The target was a contractile injection system tube protein N-terminal domain-containing protein from a Kofleriaceae bacterium.

Target sequence: MSVKGHGPLEKLTLVNLDRSGQVVAQYNPKEFQLDKAASWSPTASRGDQPELTFQGSNPRTLQLELFFDTYETGEDVHERYVGPLQELALVMPPNPATGRSDEADKRPPRVAVIWGGAGPGGPAGGHRLPRFIGVVESVATKYTMFLPDGTAVRATCAIKLLEADRASFRVGAPR

Starting minibinder sequence: SKEEEIRRKIQYYEVKLYYVLEEVIEEYRKSKGLSKEEAKEDYAEEINDYKSKIKDLKKELAEQ

Folding the sequences together gives this model.
Amino acid sequence: MSVKGHGPLEKLTLVNLDRSGQVVAQYNPKEFQLDKAASWSPTASRGDQPELTFQGSNPRTLQLELFFDTYETGEDVHERYVGPLQELALVMPPNPATGRSDEADKRPPRVAVIWGGAGPGGPAGGHRLPRFIGVVESVATKYTMFLPDGTAVRATCAIKLLEADRASFRVGAPR
Amino acid sequence: SKEEEIRRKIQYYEVKLYYVLEEVIEEYRKSKGLSKEEAKEDYAEEINDYKSKIKDLKKELAEQ
Repeated sequence: MSVKGHGPLEKLTLVNLDRSGQVVAQYNPKEFQLDKAASWSPTASRGDQPELTFQGSNPRTLQLELFFDTYETGEDVHERYVGPLQELALVMPPNPATGRSDEADKRPPRVAVIWGGAGPGGPAGGHRLPRFIGVVESVATKYTMFLPDGTAVRATCAIKLLEADRASFRVGAPR
Repeated sequence: SKEEEIRRKIQYYEVKLYYVLEEVIEEYRKSKGLSKEEAKEDYAEEINDYKSKIKDLKKELAEQ
């Protein structure tokens, strides 16, 4: 019963929910930023002070920064880490099972962000949901170290995700 | 390590299975006017594939 006191450190992972694949952080970020905002618009109304009109609640956003270093192996950090990560911000390729892209799949994939203990609740919560499900809005990359032949071996990626509403995506047909 | 790789694969399939069961089927069920059981039947092949992979990987992990 007490066998699970402390396991190995679980690495932050980005799981592609619509296709195969995942990106595993080399080092867990020290922090992440989760924001929630409402949208308000000025309305031209009476006099010279506009009223604000509630336009709706915006999806939560998750921001985090991942650091990658392949110096010891000499591998290209782009091919090993950055490229696969950047692909999560691109429109999905045709479905491998059908060779086609359904209209609902002409978008970047949904991504689950997993960090902390096994399962979705993390250290304090239950085990039913990933900590965050959304789409990658942007991946801002800086390459910061190069081998003599120009191969990049260190990079930082600032990642912003938008939380996906359950009803906002159509998943592909059953496989 | 091999053990670490196996654990990562288990987590991957557990997350995919969770997503199908808790997100995909609910959206599908509501859009089609189906019961949960009826919707699960339409996804049974995918669900069973993930469960089978998890079972096999857990067996492989235990042999490490």

All structures and binding effects described here, however plausible, were computed rather than measured.

The first candidate changed the binder's Tyr12 to His. On the first helix, this tyrosine lay against the target's Val15, Gly21 and Gln22 and hydrogen-bonded to the Gly21 backbone. For the His12 variant, predicted binding deteriorated sharply. No reliable bound arrangement emerged, perhaps because the shorter histidine could not both cover that surface and reach the backbone. The starting design remained the template, the best design so far and the basis for further mutations.

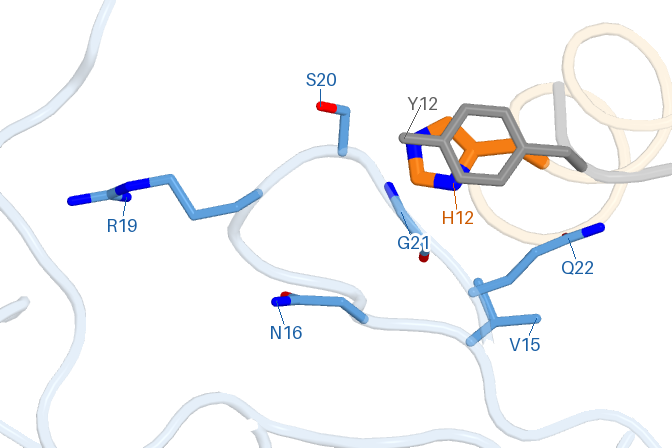
Tyr12 to His near the target's Val15, Gly21 and Gln22, with the old side chain gray, the new one orange and target residues blue. These views use one predicted model apiece and draw its polar contacts as dashes; some don't hold up in repeat predictions, and the text doesn't count them.

Next came Arg8 to Tyr, on the same helix. The arginine touched the target's Val24 and sat near its similarly charged Lys11. Predicted affinity after this mutation improved. Tyr8 packed against both residues and hydrogen-bonded to the Lys11 backbone, while its own backbone bonded to the target's Gln22. The binder's Glu4 also gained a salt bridge to Lys11. Trading charge repulsion for a neutral ring probably helped, and this candidate became the template.

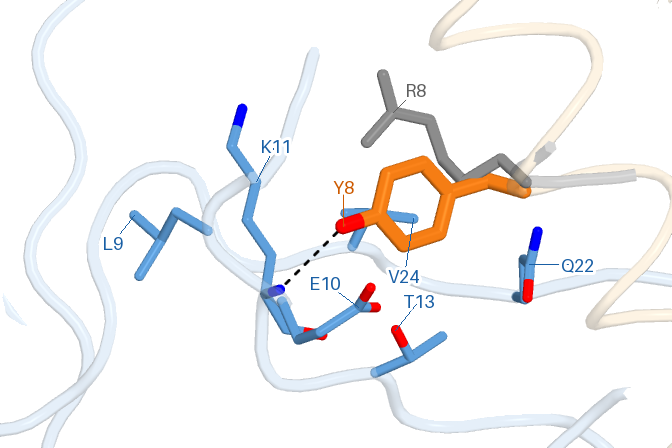
Arg8 to Tyr beside the target's Lys11, Gln22 and Val24.

Another candidate combined Tyr12 to Asp with Tyr43 to Gln. Tyr12 covered the target's Val15, Gly21 and Gln22, while Tyr43, on the second helix, rested on its Pro174. With both mutations, affinity was expected to fall steeply. The binder found no dependable placement. Small polar groups were probably poor substitutes for two packing rings, though the effects could not be separated. The template stayed.

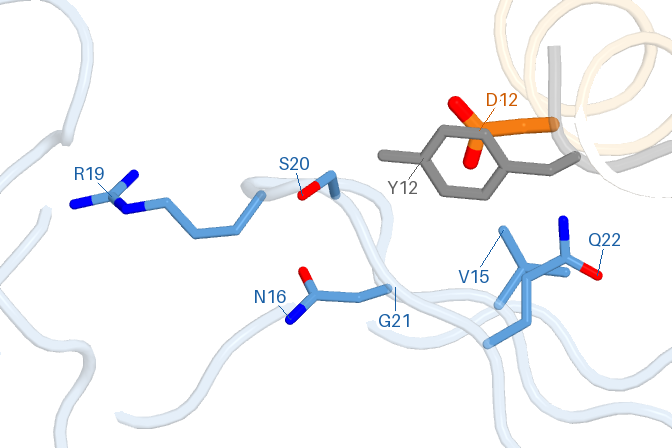
Tyr12 to Asp near the target's Val15, Gly21 and Gln22.

Lys9 to Gln was then paired with Tyr43 to Trp. Lys9 only grazed the target's Gln22, and Tyr43 contacted its Pro174. Per the model, binding moved upward. Gln9 remained peripheral, but Trp43 spread across the target's Val171, Ala173, Pro174 and Arg175, and the binder's Glu27 and Tyr28 also reached Val171. The broader ring plausibly suited this largely nonpolar loop, although neither mutation was tested alone. Both entered the template.

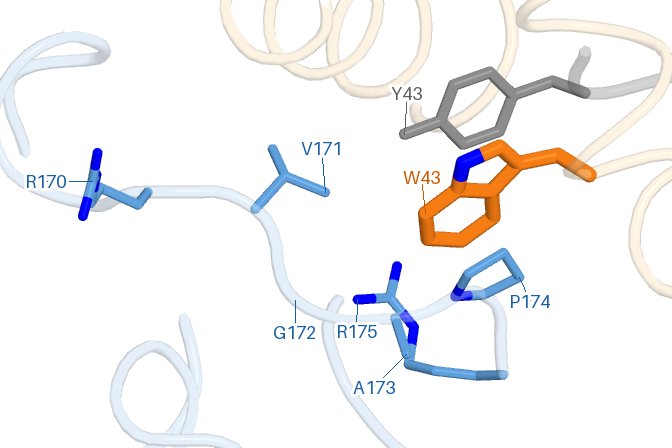
Tyr43 to Trp along the target's loop from Arg170 to Arg175.

The following candidate changed Glu46 to Tyr. This second-helix glutamate lay against the target's Arg175 and hydrogen-bonded to its backbone. In the prediction, binding of the variant weakened. Tyr46 still touched Arg175, but the hydrogen bond disappeared, as did Trp43's contact with that arginine. A neutral ring seemed to hold the positively charged residue less well than an acid did, and Glu46 was kept.

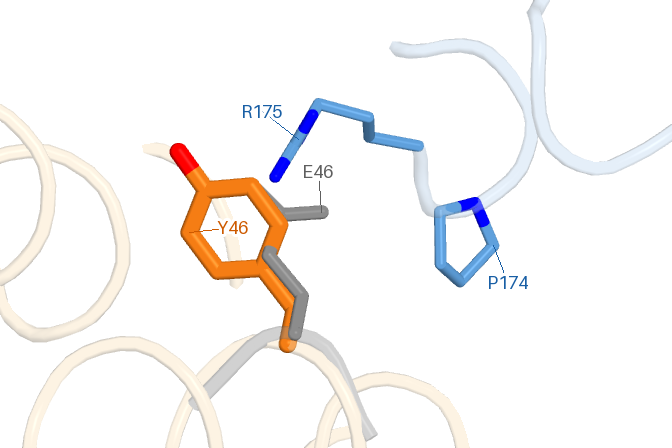
Glu46 to Tyr beside the target's Pro174 and Arg175.

Back on the first helix, Lys16 was changed to Tyr. The lysine ran along the target's Val15 and Leu17 and hydrogen-bonded to the backbones of its Asn16 and Arg19. Modelled affinity was greatly reduced, and the complex could not be placed with confidence. A rigid ring presumably could not reproduce the bonds made by a flexible chain tipped with an amino group. Lys16 stayed.

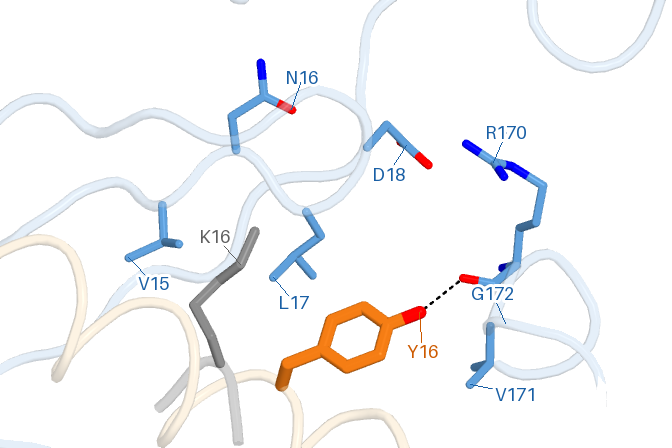
Lys16 to Tyr near the target's Val15, Asn16 and Leu17.

Tyr28 to Phe removed a hydroxyl from a first-helix residue that touched the target's Val171 and Pro174. With this mutation, affinity was predicted to fall. Phe28 kept Val171 but lost Pro174, suggesting that the hydroxyl supplied useful reach even without a hydrogen bond to the target. The template retained tyrosine.

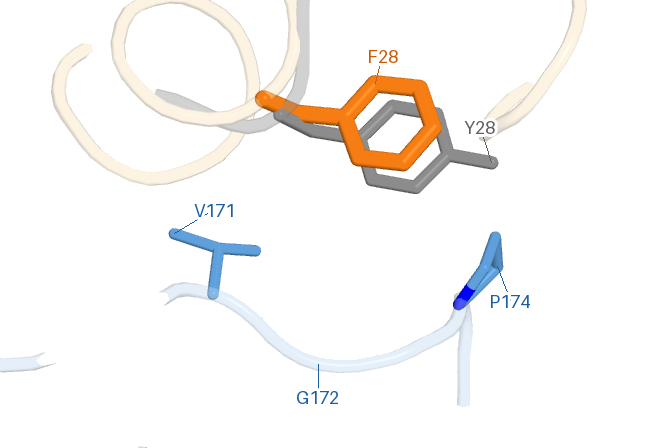
Tyr28 to Phe beside the target's Val171 and Pro174.

One candidate joined Ile25 to Leu, on the first helix, with Asp42 to Ala, on the second. Ile25 had no lasting contact with the target, and Asp42 merely brushed its Pro174. Relative to the template, computed binding rose. The contacts were essentially unchanged and did not explain the gain. Leucine and alanine both favor helices more than the residues they replaced, so a steadier binder was one possibility. Both were carried forward.

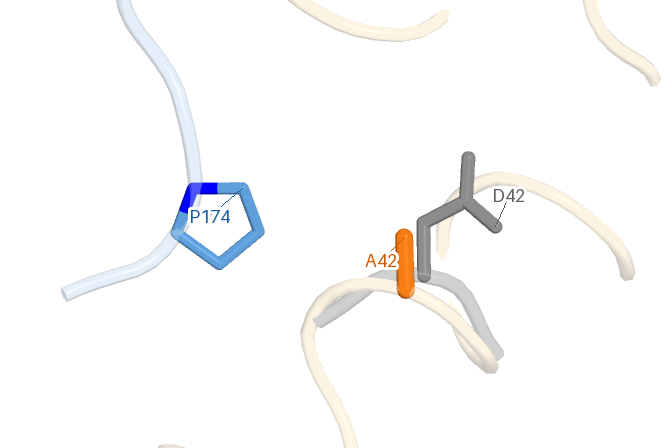
Asp42 to Ala near the target's Pro174.

Ser1 to Tyr was tried together with Val24 to Lys. The binder's terminal Ser1 made no steady target contact, while its Val24 packed against the target's Val171. For this variant, binding was predicted to deteriorate. Tyr1 stayed clear of the interface. Lys24 kept Val171 and added a salt bridge to the target's Asp18 and a hydrogen bond to its Leu17 backbone, but Trp43 lost the target's Arg175. Stripping water from the new charge may have cost more than those bonds returned, though the pair left the cause uncertain. Neither mutation was kept.

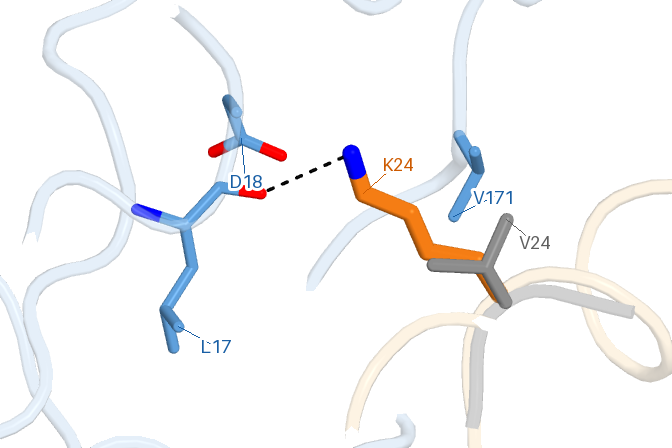
Val24 to Lys among the target's Leu17, Asp18 and Val171.

Glu46 to Lys reversed a charge. In the current template, the glutamate formed both a salt bridge and a backbone hydrogen bond with the target's Arg175. Predicted affinity after the reversal was reduced. Lys46 retained a backbone bond but could not form the salt bridge, and Trp43 lost the target's Ala173 and Arg175. Together with the tyrosine result, this suggested that the negative charge mattered, and Glu46 remained.

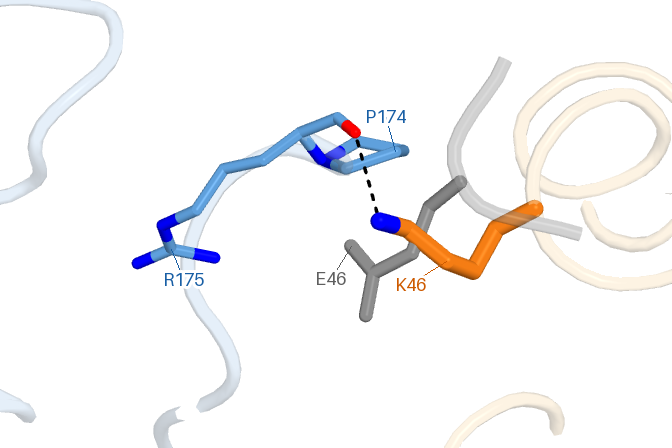
Glu46 to Lys beside the target's Pro174 and Arg175.

The next mutation was Lys16 to Met, at the residue that touched the target's Val15 and bonded to the backbones of its Asn16 and Arg19. The binder's affinity was expected to drop substantially. Met16 packed against the target's Leu17 but made neither hydrogen bond. Since methionine is also long and flexible, the amino group was probably what both replacements had lacked. The template was unchanged.

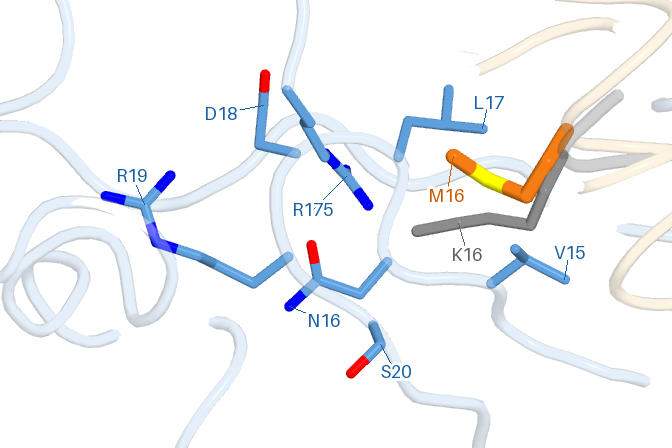
Lys16 to Met near the target's Asn16, Leu17 and Arg19.

Gln11 to His was combined with Tyr19 to Phe, both on the first helix. Gln11 hydrogen-bonded to the target's Thr13 and touched its Ile114. Tyr19 lay against the target's Leu17, Arg110 and Ile133, with a hydrogen bond to Arg110. Per the model, binding moved neither clearly up nor down. His11 contacted the target's Leu9, Ile114 and Arg128, exchanging the Thr13 bond for one to the Arg128 backbone. Phe19 lost its hydrogen bond but preserved the packing. Either both mutations were tolerated or their effects cancelled, and neither was adopted.

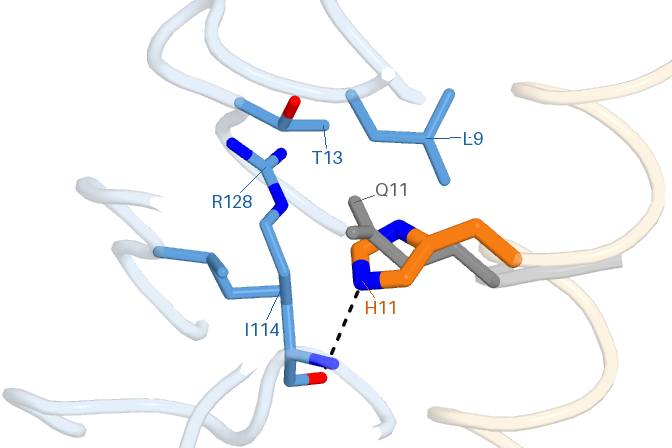
Gln11 to His among the target's Leu9, Thr13, Ile114 and Arg128.

Glu27 to Ala shortened a first-helix side chain that rested on the target's Val171. For the Ala27 variant, predicted binding improved. The alanine now met the target's Phe169, as did the binder's Tyr19 and Val24. Removing a long, charged side chain apparently let this aromatic ring settle against a nonpolar patch of the helix. This candidate became the template.

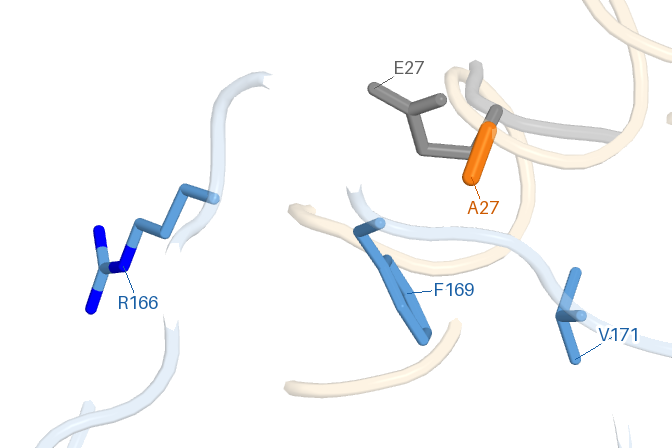
Glu27 to Ala near the target's Arg166, Phe169 and Val171.

A further candidate carried Gln11 to Val and Ser31 to Asp. Gln11 contacted the target's Thr13 and Ile114, whereas Ser31, farther along the helix, only skimmed its Arg170 and Val171. Computed affinity was reduced. Asp31 gained a salt bridge to Arg170, but Val11 lost the Thr13 hydrogen bond and scarcely reached Ile114. The new charge pair may not have repaid that loss, although neither mutation was isolated. Both were set aside.

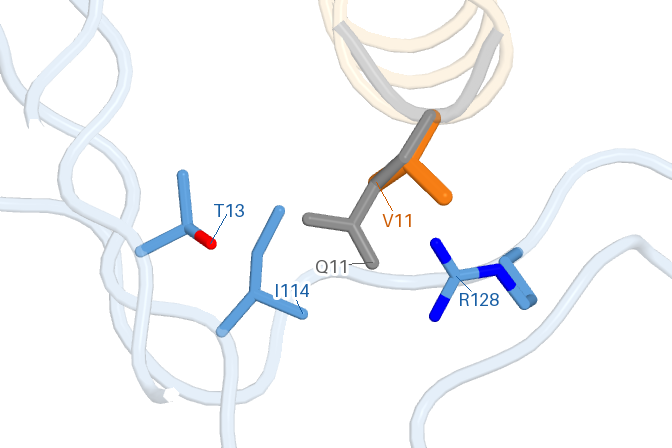
Gln11 to Val near the target's Thr13, Ile114 and Arg128.

Trp43 to Val replaced the ring spanning the target's Val171, Ala173, Pro174 and Arg175. With valine there, affinity was predicted to fall sharply. Val43 made no persistent target contact, the binder shifted, and its Tyr19 and Val24 lost the target's Phe169. The large ring had probably anchored the loop in a way that supported packing by the other helix too. Trp43 stayed.

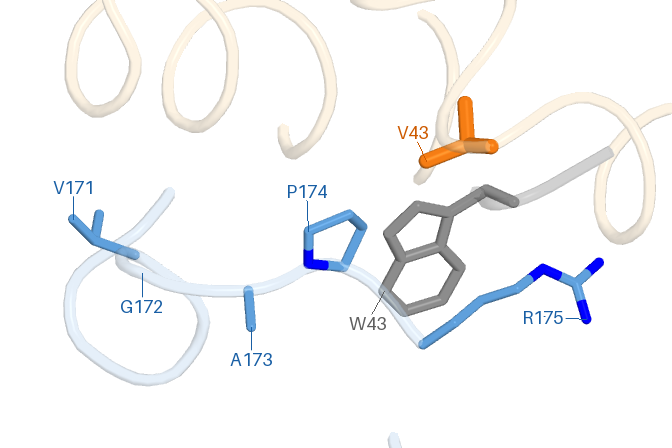
Trp43 to Val along the target's loop from Val171 to Arg175.

Gln11 to Leu was then combined with Trp43 to Val, altering the partner of the target's Thr13 and Ile114 along with the ring on its Val171 to Arg175 loop. Modelled binding moved far downward. Leu11 touched the target's Thr13 and Arg128 without hydrogen bonding, Val43 again lacked steady contacts, and the binder shifted. Val43 alone had caused a large predicted loss, so the result showed only that Leu11 did not rescue it. The template stood.

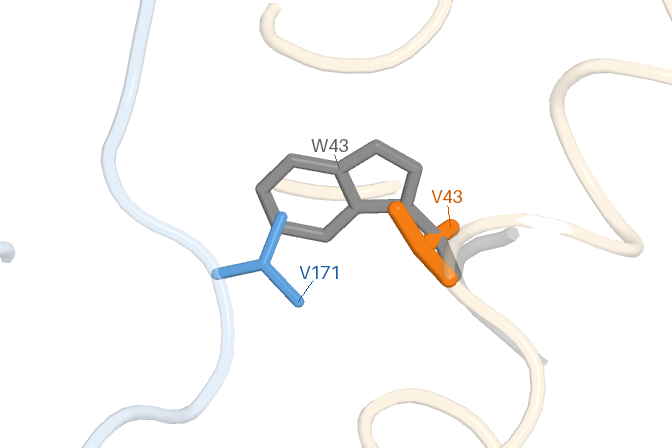
Trp43 to Val near the target's Val171, with the old binder superimposed on the new pose.

The best design overall carried Arg8 to Tyr, Lys9 to Gln, Ile25 to Leu, Glu27 to Ala, Asp42 to Ala and Tyr43 to Trp. It was predicted to bind far better than the starting design, with a confidently modelled interface.

Final sequence: SKEEEIRYQIQYYEVKLYYVLEEVLEAYRKSKGLSKEEAKEAWAEEINDYKSKIKDLKKELAEQ

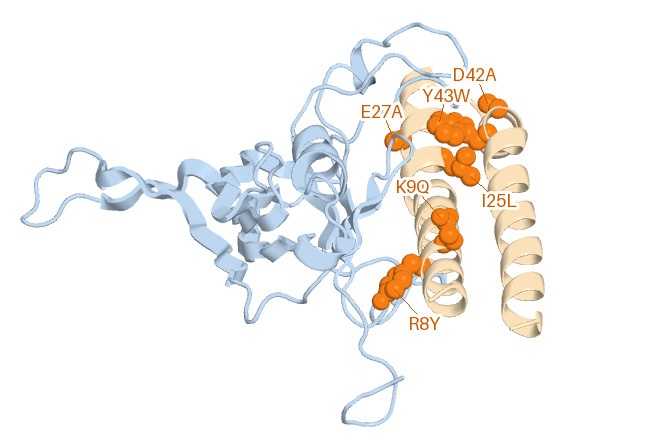
The final complex, with the target pale blue, the binder pale orange and side chains that differ from the start as orange spheres.

The predictions favored three main anchors on the binder: Tyr12 over the target's Val15, Gly21 and Gln22, Lys16 donating hydrogen bonds to the backbones of its Asn16 and Arg19, and a large aromatic at position 43, preferably tryptophan, across its Val171 to Arg175 loop. Around these, they favored tyrosine at position 8 beside the target's Lys11, a small nonpolar residue at 27 to accommodate its Phe169, tyrosine at 28 to reach its Pro174, and glutamate at 46 facing its Arg175. More tentatively, they supported a hydrogen-bonding residue at 11, an aromatic at 19 and a nonpolar residue at 24. They argued against shrinking the aromatic anchors, removing the amino group at 16, placing positive charges beside the target's Lys11 or Arg175, and counting on an extra salt bridge to raise predicted affinity.